Fitting a nanobody to a Paenibacillus DUF2493 protein

How can a binder cover exposed hydrophobic side chains without stranding the polar groups beside them? That is the problem on this DUF2493 domain-containing protein from Paenibacillus, where a helix, nearby strands and loops mix aromatic and aliphatic residues with glutamates and glutamines. All structures and effects on binding here are computed, not measured.

The target: MTTIAIFGSRHYPKLNLVVEYVKSLSDDTIVISRGTRGVDHVAHVTAHFRGLLSRQFPAKYNENGNSAIYLSNVQVVSEAEMLVAFWDGKSTGTLQTIEVGYQHEKPVTIYGPDGEILENPLLT

The starting nanobody: DVQLVESGGGLVQPGGSLRLSCAASESIFSGFSMAWYRQGPGEQRELVAVIFYLGGTYYADSVKGRFTISRDNAKNMVYLLMSNLRPEDTAVYYCNRVGYDPWGQGTQVTVSS

In silico complex, binder last:
Amino acid sequence: MTTIAIFGSRHYPKLNLVVEYVKSLSDDTIVISRGTRGVDHVAHVTAHFRGLLSRQFPAKYNENGNSAIYLSNVQVVSEAEMLVAFWDGKSTGTLQTIEVGYQHEKPVTIYGPDGEILENPLLT
Amino acid sequence: DVQLVESGGGLVQPGGSLRLSCAASESIFSGFSMAWYRQGPGEQRELVAVIFYLGGTYYADSVKGRFTISRDNAKNMVYLLMSNLRPEDTAVYYCNRVGYDPWGQGTQVTVSS
């Protein structure tokens, strides 16, 4: 079983690329996300229709107050073996999750707004 | 005190070049993503360029092909080489690690004949 965090911009312009990415995953993949709209939601729904396990770690403002977003990011990053981000070229929230991934020494693949690869840990 | 210092701005003619520098403390730099932002008069701060941990880069459409971001991890330095400058590039330029307050004071770039 491989655990992959899939997350990205709320307004990522090419959400079909997220669908195609999840459809290409091996059957033993667990998808995790922050549970936000856009990329995270599409990844979760697509994983469900593929019959993959999918878990969400949303920010819990009532429990964690001002730290809720950071703690959600840490939960997702800590559970994942690798991260895959779909970034619209603008959103800060996606960049913050990517940064937490680097801080936890996780491999991070980054897709830009046109689906171009901005970072690929396999080509280092 | 401020742990992030931008420099290298100035007055330049259209078509000119400048190289901005950003000195960051190790706690800000950390060997992770760094970015340049700019803020024109009466505008919100906007992202200009990002350099990611493995060296991947991304540029706003308005500066693609004219600006180059780079970093020197040994010196905790980030650079922005700006070429073919235009009046619309006039702004205060800031470097930062995404998601962290404090911002530096920035460095003013003015493109005018």

Numbering runs sequentially along each chain. Mutations are always in the binder, and the residues they contact are the target's. Each trial is compared with the baseline, the best design so far.

Is predicted binding increased, decreased or unchanged by Phe32 to Tyr, Phe52 to Tyr and Tyr53 to Phe? Greatly decreased, with no reliable pose. In CDR1, Phe32 lay against Tyr102 and Gln103. In CDR2, Tyr53 touched Tyr102, while Phe52 covered Trp87, Leu95, Ile110, Leu118 and Glu119. Burying a hydroxyl in that mostly hydrophobic patch may be costly, though no mutation is isolated.

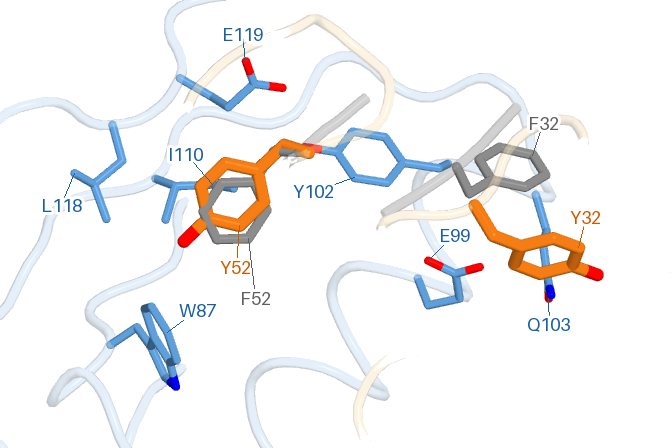
Phe52 to Tyr and Phe32 to Tyr on the baseline pose near target Trp87 and Tyr102, with old side chains gray, new ones orange and target residues blue. Here and below, any dashes link polar atoms that lie close in one sampled model; the text follows the consensus of the predictions, so the two can differ.

With Tyr53 to Val and Tyr100 to Phe, is the binder predicted to hold more tightly? Yes, much more, and this becomes the baseline. Val53 keeps the Tyr102 contact and adds a backbone hydrogen bond to Glu119. In CDR3, Phe100 trades tyrosine's hydrogen bond to Gln103 for packing against Gln96 and Glu99, whose methylene groups can suit a nonpolar ring. The binder's Val50 also reaches Trp87.

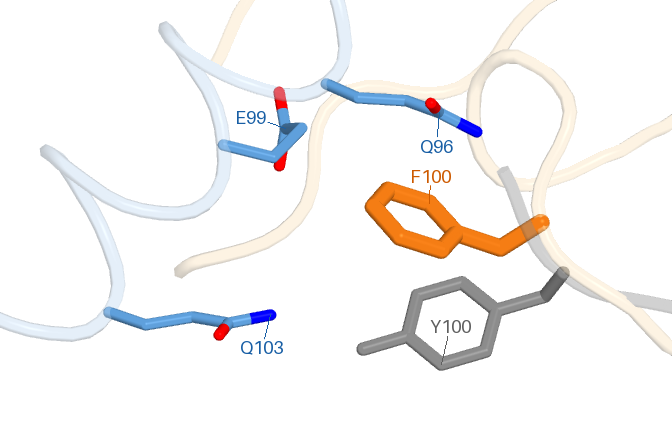
Tyr100 to Phe, with target Gln96, Glu99 and Gln103.

Do Phe52 to Tyr, Gly56 to Arg and Phe100 to Leu gain or lose predicted affinity? They lose heavily, leaving the placement uncertain. The hydrophobic patch is again offered a hydroxyl, Gln96 and Glu99 lose their ring, and a bulky cation replaces a glycine whose backbone bonded to Glu119. Any could contribute.

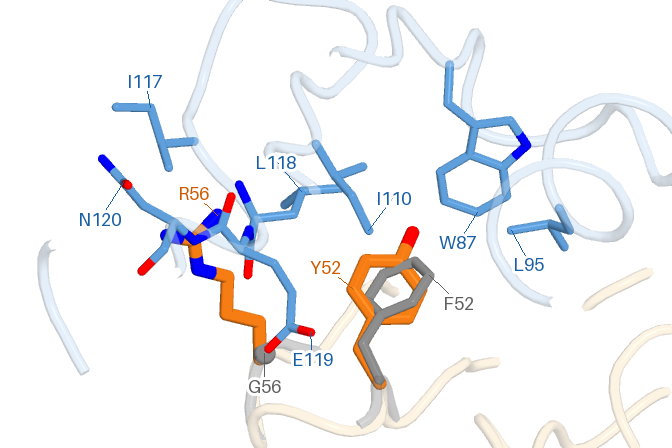
Phe52 to Tyr and Gly56 to Arg on the baseline pose, near target Trp87, Leu118 and Glu119.

Do Val53 to Trp and Tyr58 to Ala strengthen the modelled grip? No, it weakens sharply, and no dependable complex emerges. Tyr58 in CDR2 spanned Trp87, Gly89, Pro113 and Leu118, a surface alanine is probably too small to cover. Tryptophan may also crowd Tyr102.

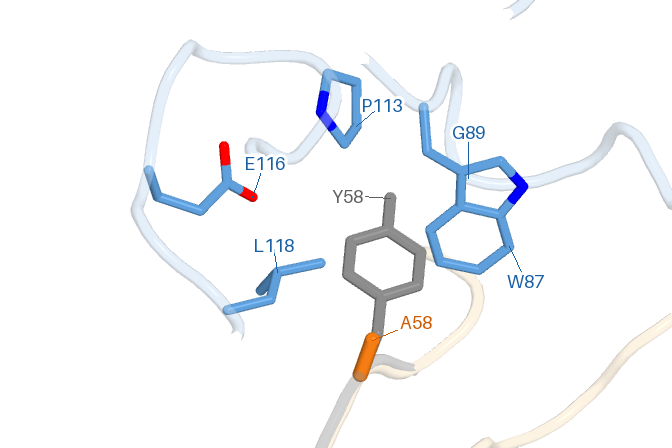
Tyr58 to Ala on the baseline pose, with target Trp87, Gly89, Pro113 and Leu118.

Would Leu54 to Met and Phe100 to Tyr hurt binding? Yes, they are predicted to hurt. In CDR2, Met54 preserves leucine's contacts with Glu119, Pro121 and Thr124. Tyr100, however, touches Glu99 without Gln96, and the binder loses both Val50's contact and Val53's hydrogen bond. This hints that position 100 does better without the hydroxyl.

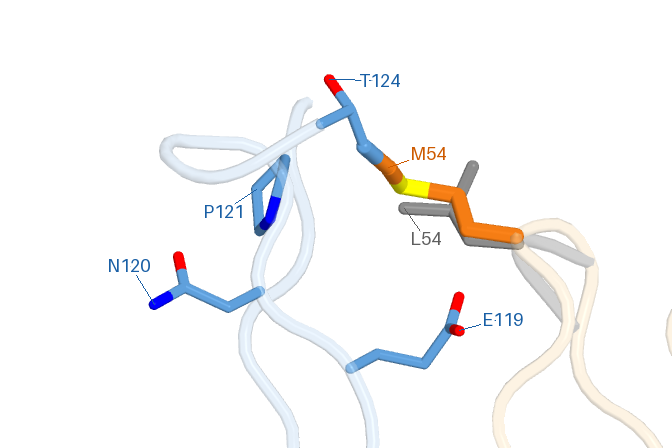
Leu54 to Met, with target Glu119, Pro121 and Thr124.

What is the computed verdict on Phe32 to Tyr, Phe52 to Trp and Leu54 to Arg? Favorable, and all three enter the baseline. Tyr32 rests against Glu99 and Gln103, which phenylalanine only grazed. Trp52 keeps the hydrophobic patch and reaches Tyr102 in place of Glu119. Arg54 forms a salt bridge with Glu119 and lies against Tyr102 and Thr124. A larger ring and a complementary charge plausibly help together.

Elsewhere, the binder's Gly31 backbone bonds to Gln103, framework Tyr37 bonds to Thr92, and framework Leu47 meets Leu95. Val50's contact disappears, as do backbone bonds to Glu119 from positions 53, 54 and 55.

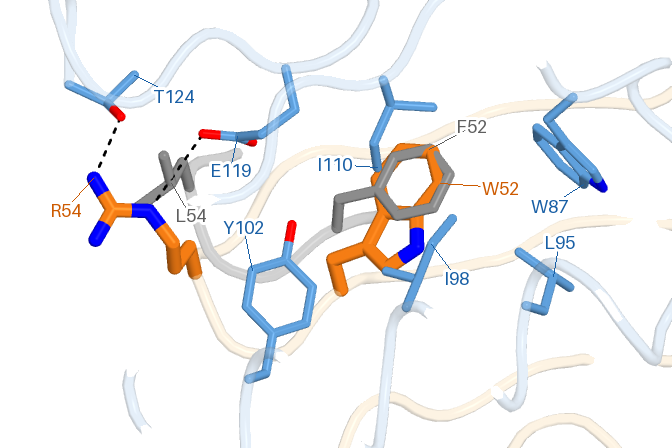
Phe52 to Trp and Leu54 to Arg, with target Trp87, Leu95, Tyr102 and Glu119.

How do Tyr32 to Leu and Val98 to Gln affect predicted binding? It falls steeply, with no trustworthy pose. Leucine removes the ring beside Glu99 and Gln103. Glutamine puts a longer, polar side chain where CDR3's compact Val98 met Glu99, possibly spoiling a close fit.

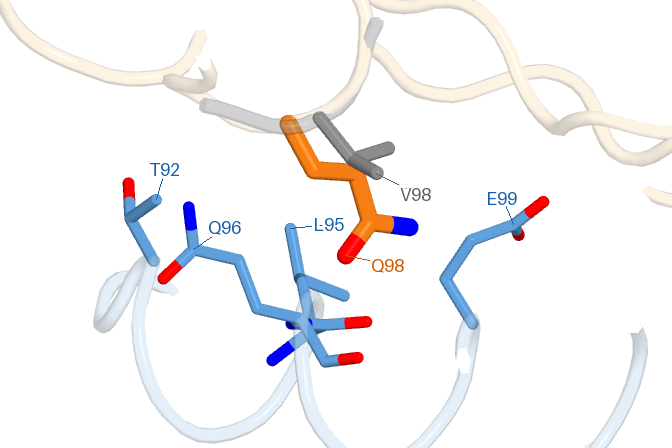
Val98 to Gln on the baseline pose, near target Leu95, Gln96 and Glu99.

Is the variant with Ser33 to Thr and Arg54 to Leu expected to bind more tightly? No, far less, and its position is unresolved. Leucine cannot make the Glu119 salt bridge. CDR1's Ser33 bonded to Glu99 through both backbone and side chain, and threonine's extra methyl may disturb that geometry.

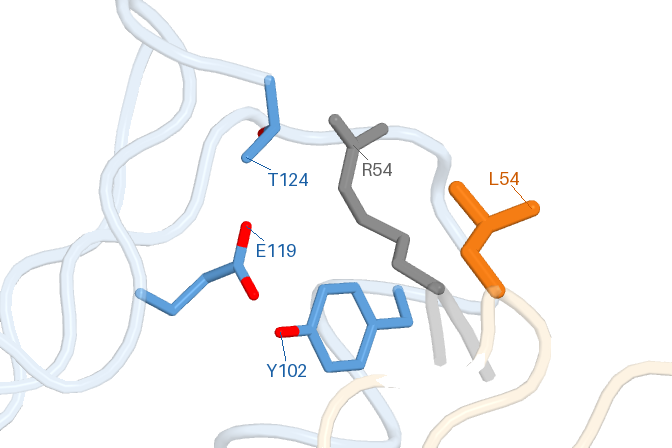
Arg54 to Leu on the baseline pose, with target Tyr102, Glu119 and Thr124.

Is predicted affinity gained or lost with Gly31 to Arg, Trp52 to Ile and Arg54 to Ser? Much is lost, and the model finds no convincing arrangement. Isoleucine offers the hydrophobic patch less surface, and serine offers Glu119 no charge. Arginine's effect at the backbone bond to Gln103 is unknown.

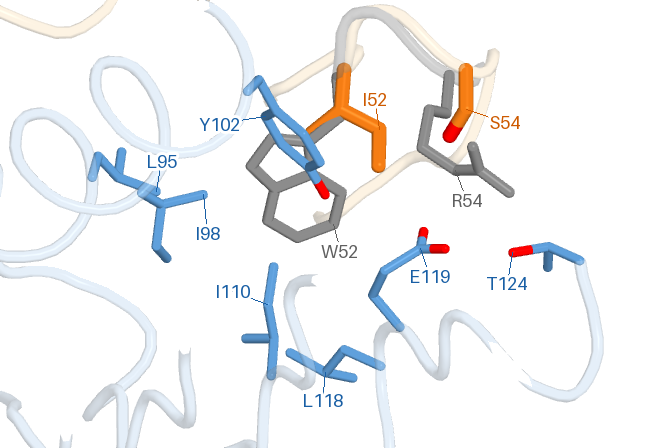
Trp52 to Ile and Arg54 to Ser on the baseline pose, near target Leu95, Tyr102 and Glu119.

Do Ser33 to Lys, Val98 to Thr and Phe100 to Thr strengthen the hold? No, predicted binding drops drastically, without a settled pose. All three original residues touched Glu99. Lysine complements its charge but may be too long for serine's place, while the threonines reduce nonpolar packing.

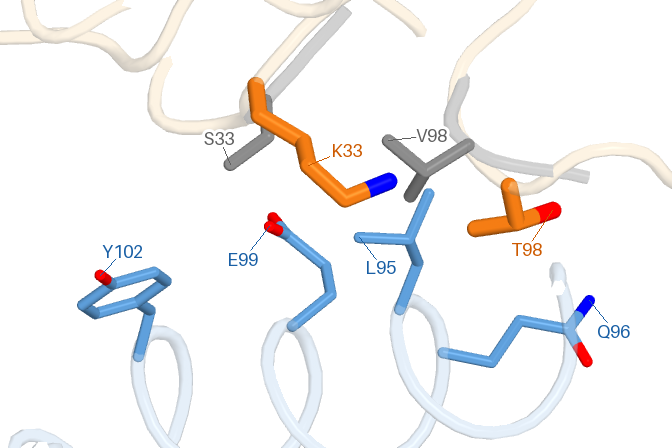
Ser33 to Lys and Val98 to Thr on the baseline pose, near target Leu95 and Glu99.

Would Arg54 to Tyr and Gly99 to Thr hurt? Yes, severely, in the prediction. The binder shifts, and neither new residue keeps a consistent contact. The salt bridge and CDR3 Gly99's backbone bond to Gln96 vanish, along with the links from Tyr37 to Thr92, Leu47 to Leu95 and Phe100 to Gln96. Position 99 may lack room for a side chain.

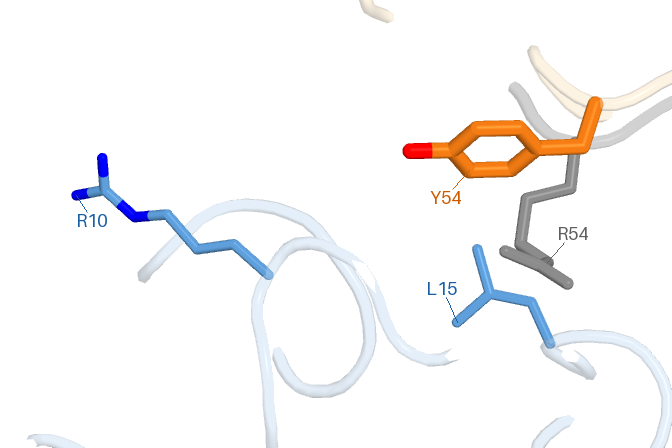
Arg54 to Tyr, with the old binder laid onto the new pose, near target Arg10 and Leu15.

What is the modelled verdict on Trp52 to Phe and Arg54 to Gly? Unfavorable: weaker binding. Phe52 still covers the hydrophobic patch but misses Tyr102. Backbone bonds from Gly54 and Gly55 to Glu119 replace the salt bridge, apparently without making up for it and the lost contacts of the binder's Tyr37, Leu47 and Gly99.

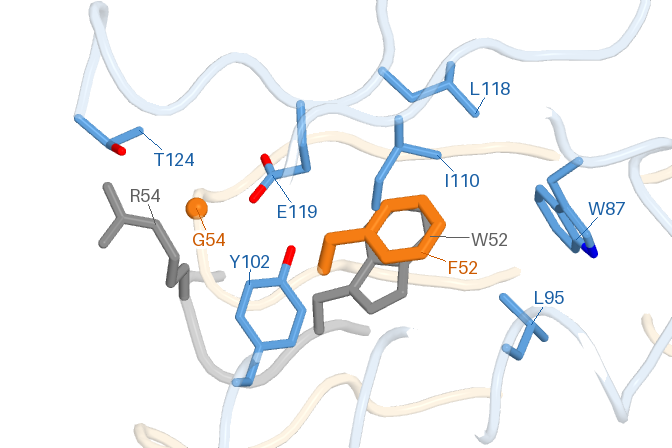
Trp52 to Phe and Arg54 to Gly, with target Trp87, Tyr102 and Glu119.

Do Tyr32 to Thr and Arg54 to Tyr raise or lower predicted binding? They lower it. Thr32 keeps Glu99 but loses Gln103, as does the Gly31 backbone. Tyr54 lies against Tyr102, Glu119 and Thr124 without pairing charges. The milder loss here suggests that Gly99 to Thr contributed to the earlier displacement.

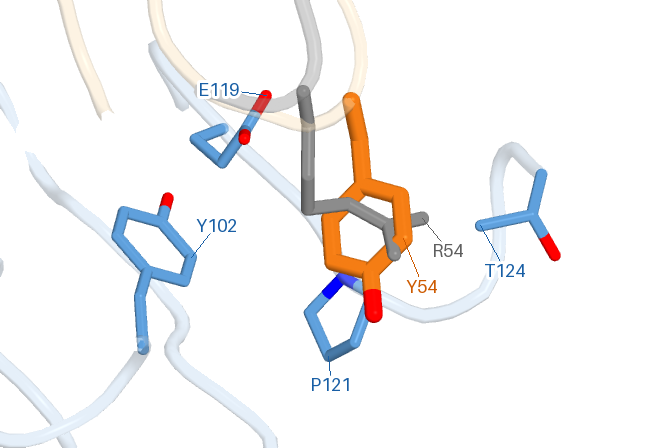
Arg54 to Tyr, with target Tyr102, Glu119, Pro121 and Thr124.

With Gly31 to Tyr, Ser33 to Glu and Gly99 to Ile, is the modelled binding tighter? No, it is far weaker, and no pose is credible. Glu33 would bring a negative charge up to the target's Glu99. Both glycines, whose backbones bonded to Gln103 and Gln96, also acquire bulk that may not fit.

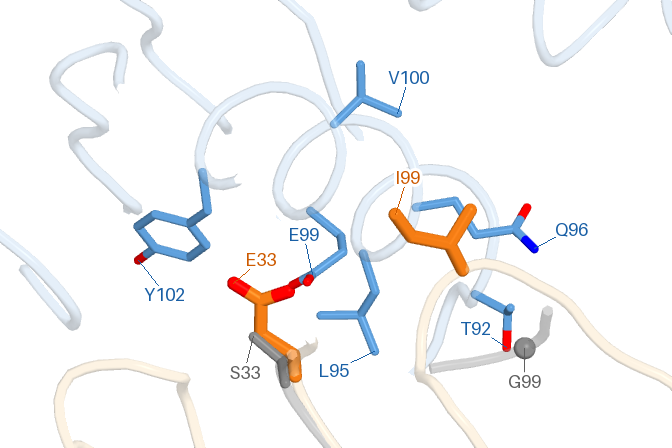
Ser33 to Glu and Gly99 to Ile on the baseline pose, near target Gln96 and Glu99.

Do Ser33 to Asn and Trp52 to Met gain or lose affinity? They are predicted to lose a great deal, with no clear docking position. Asparagine can donate hydrogen bonds, but perhaps not at serine's distance from Glu99. Flexible methionine lacks the broad face that tryptophan presented to the hydrophobic patch.

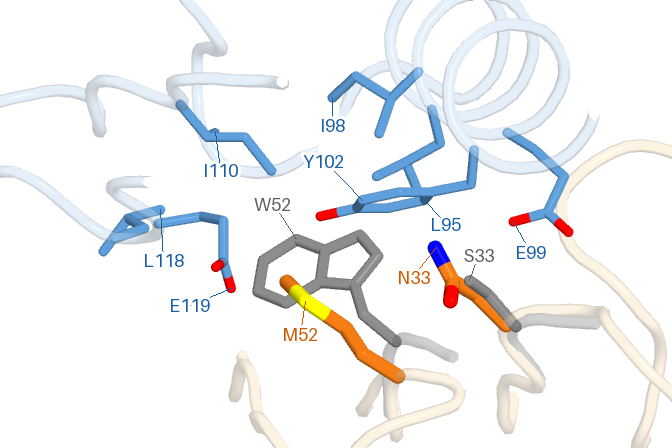
Trp52 to Met and Ser33 to Asn on the baseline pose, near target Leu95, Glu99 and Tyr102.

Do Gly31 to Val and Gly56 to Gln strengthen binding? Yes, according to the prediction, and both join the baseline. Val31 retains the backbone bond to Gln103. Gln56 brushes Leu118 and Glu119, where glycine had no lasting contact, and Arg54 now also packs against Glu119. These small differences do not clearly explain the gain.

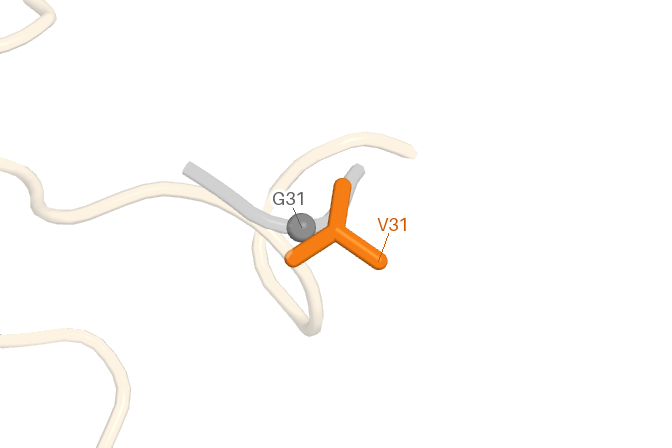
Gly31 to Val, with no target residue close enough to be drawn.

On this baseline, would Trp52 to Phe and Arg54 to Gly hurt? Yes, the predicted loss is large. Phe52 meets Leu95, Ile98, Tyr102 and Ile110 but gives up Trp87 and Leu118. Gly54 makes no stable contact, whereas arginine paired with Glu119 and bonded to the backbones of Asn120 and Leu123. The same pair costs more here, perhaps because arginine was doing more.

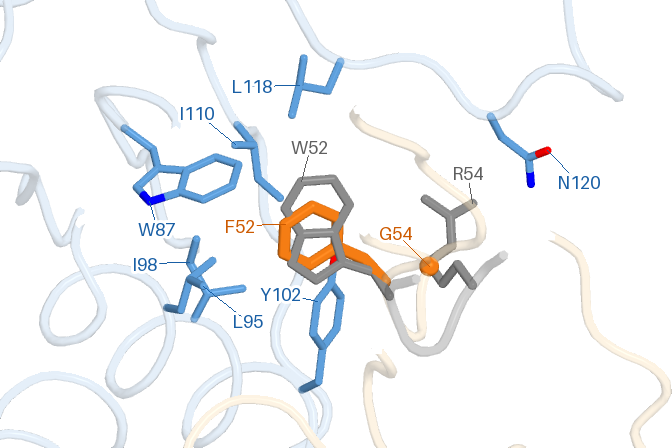
Trp52 to Phe and Arg54 to Gly, with target Trp87, Ile98, Tyr102 and Asn120.

What is the predicted verdict on Tyr32 to Glu, Ser33 to Gly and Tyr58 to Gly? Strongly unfavorable, with no well-defined complex. The rings against Gln103 and the Trp87 surface are removed, as is the hydroxyl bonded to Glu99. That glutamate may also repel Glu32.

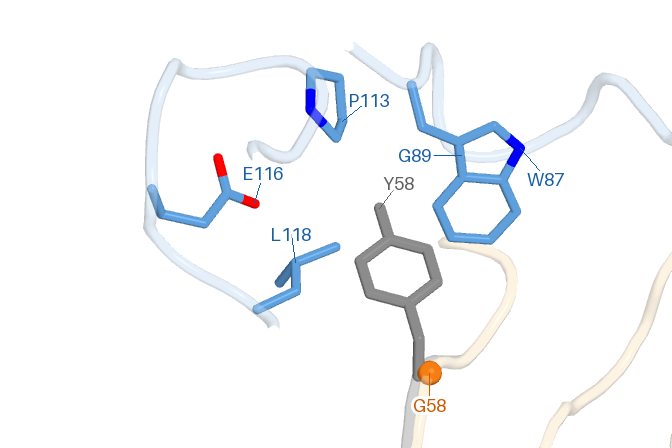
Tyr58 to Gly on the baseline pose, with target Trp87, Gly89, Pro113 and Leu118.

Is computed binding increased or decreased by Ser33 to His, Gln56 to Asn and Phe100 to Leu? Greatly decreased, and the pose is in doubt. Histidine may crowd Glu99, and leucine offers Gln96 and Glu99 no flat ring. Gln56 made so little contact that shortening it seems a less likely cause.

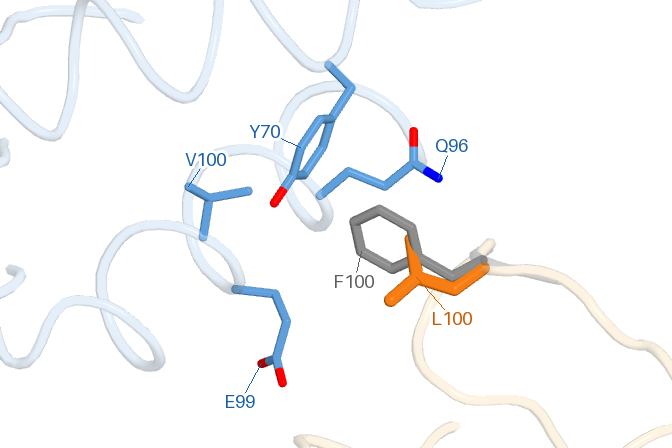
Phe100 to Leu on the baseline pose, near target Gln96 and Glu99.

The best design overall comes from the Gly31 to Val and Gly56 to Gln trial, and also carries Tyr32, Trp52, Val53, Arg54 and Phe100. It is predicted to bind far better than the start, with a confidently modelled interface.

Its sequence: DVQLVESGGGLVQPGGSLRLSCAASESIFSVYSMAWYRQGPGEQRELVAVIWVRGQTYYADSVKGRFTISRDNAKNMVYLLMSNLRPEDTAVYYCNRVGFDPWGQGTQVTVSS

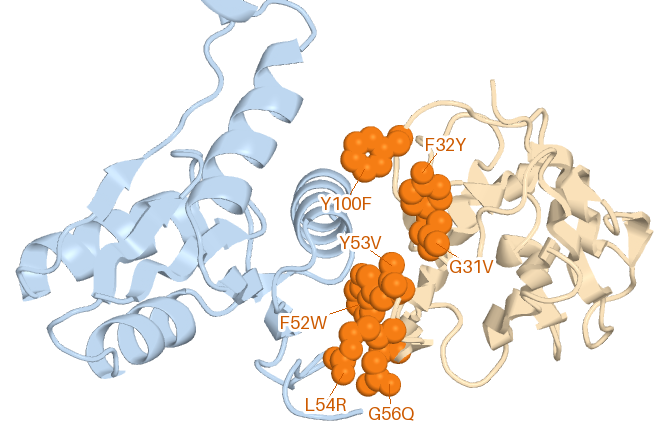
The final complex, with the target pale blue, the binder pale orange and side chains that differ from the start as orange spheres.

What does this target want from a binder? Since mutations always came in groups, the preferences are inferences. The predictions favor broad aromatic cover around the target's Trp87, from Trp52 and Tyr58, and a long cation, Arg54, for its Glu119. Along the target's helix, they favor a small hydrogen-bond donor, Ser33, at Glu99, with rings at binder positions 32 and 100, compact valines at 53 and 98, and glycine at 99. Val31 and Gln56 are worth keeping, though their role is unclear. The predictions discourage tyrosine or nonaromatic residues at 52, stripping the ring from 58, removing the charge at 54, replacing Ser33, and placing acids near the target's Glu99.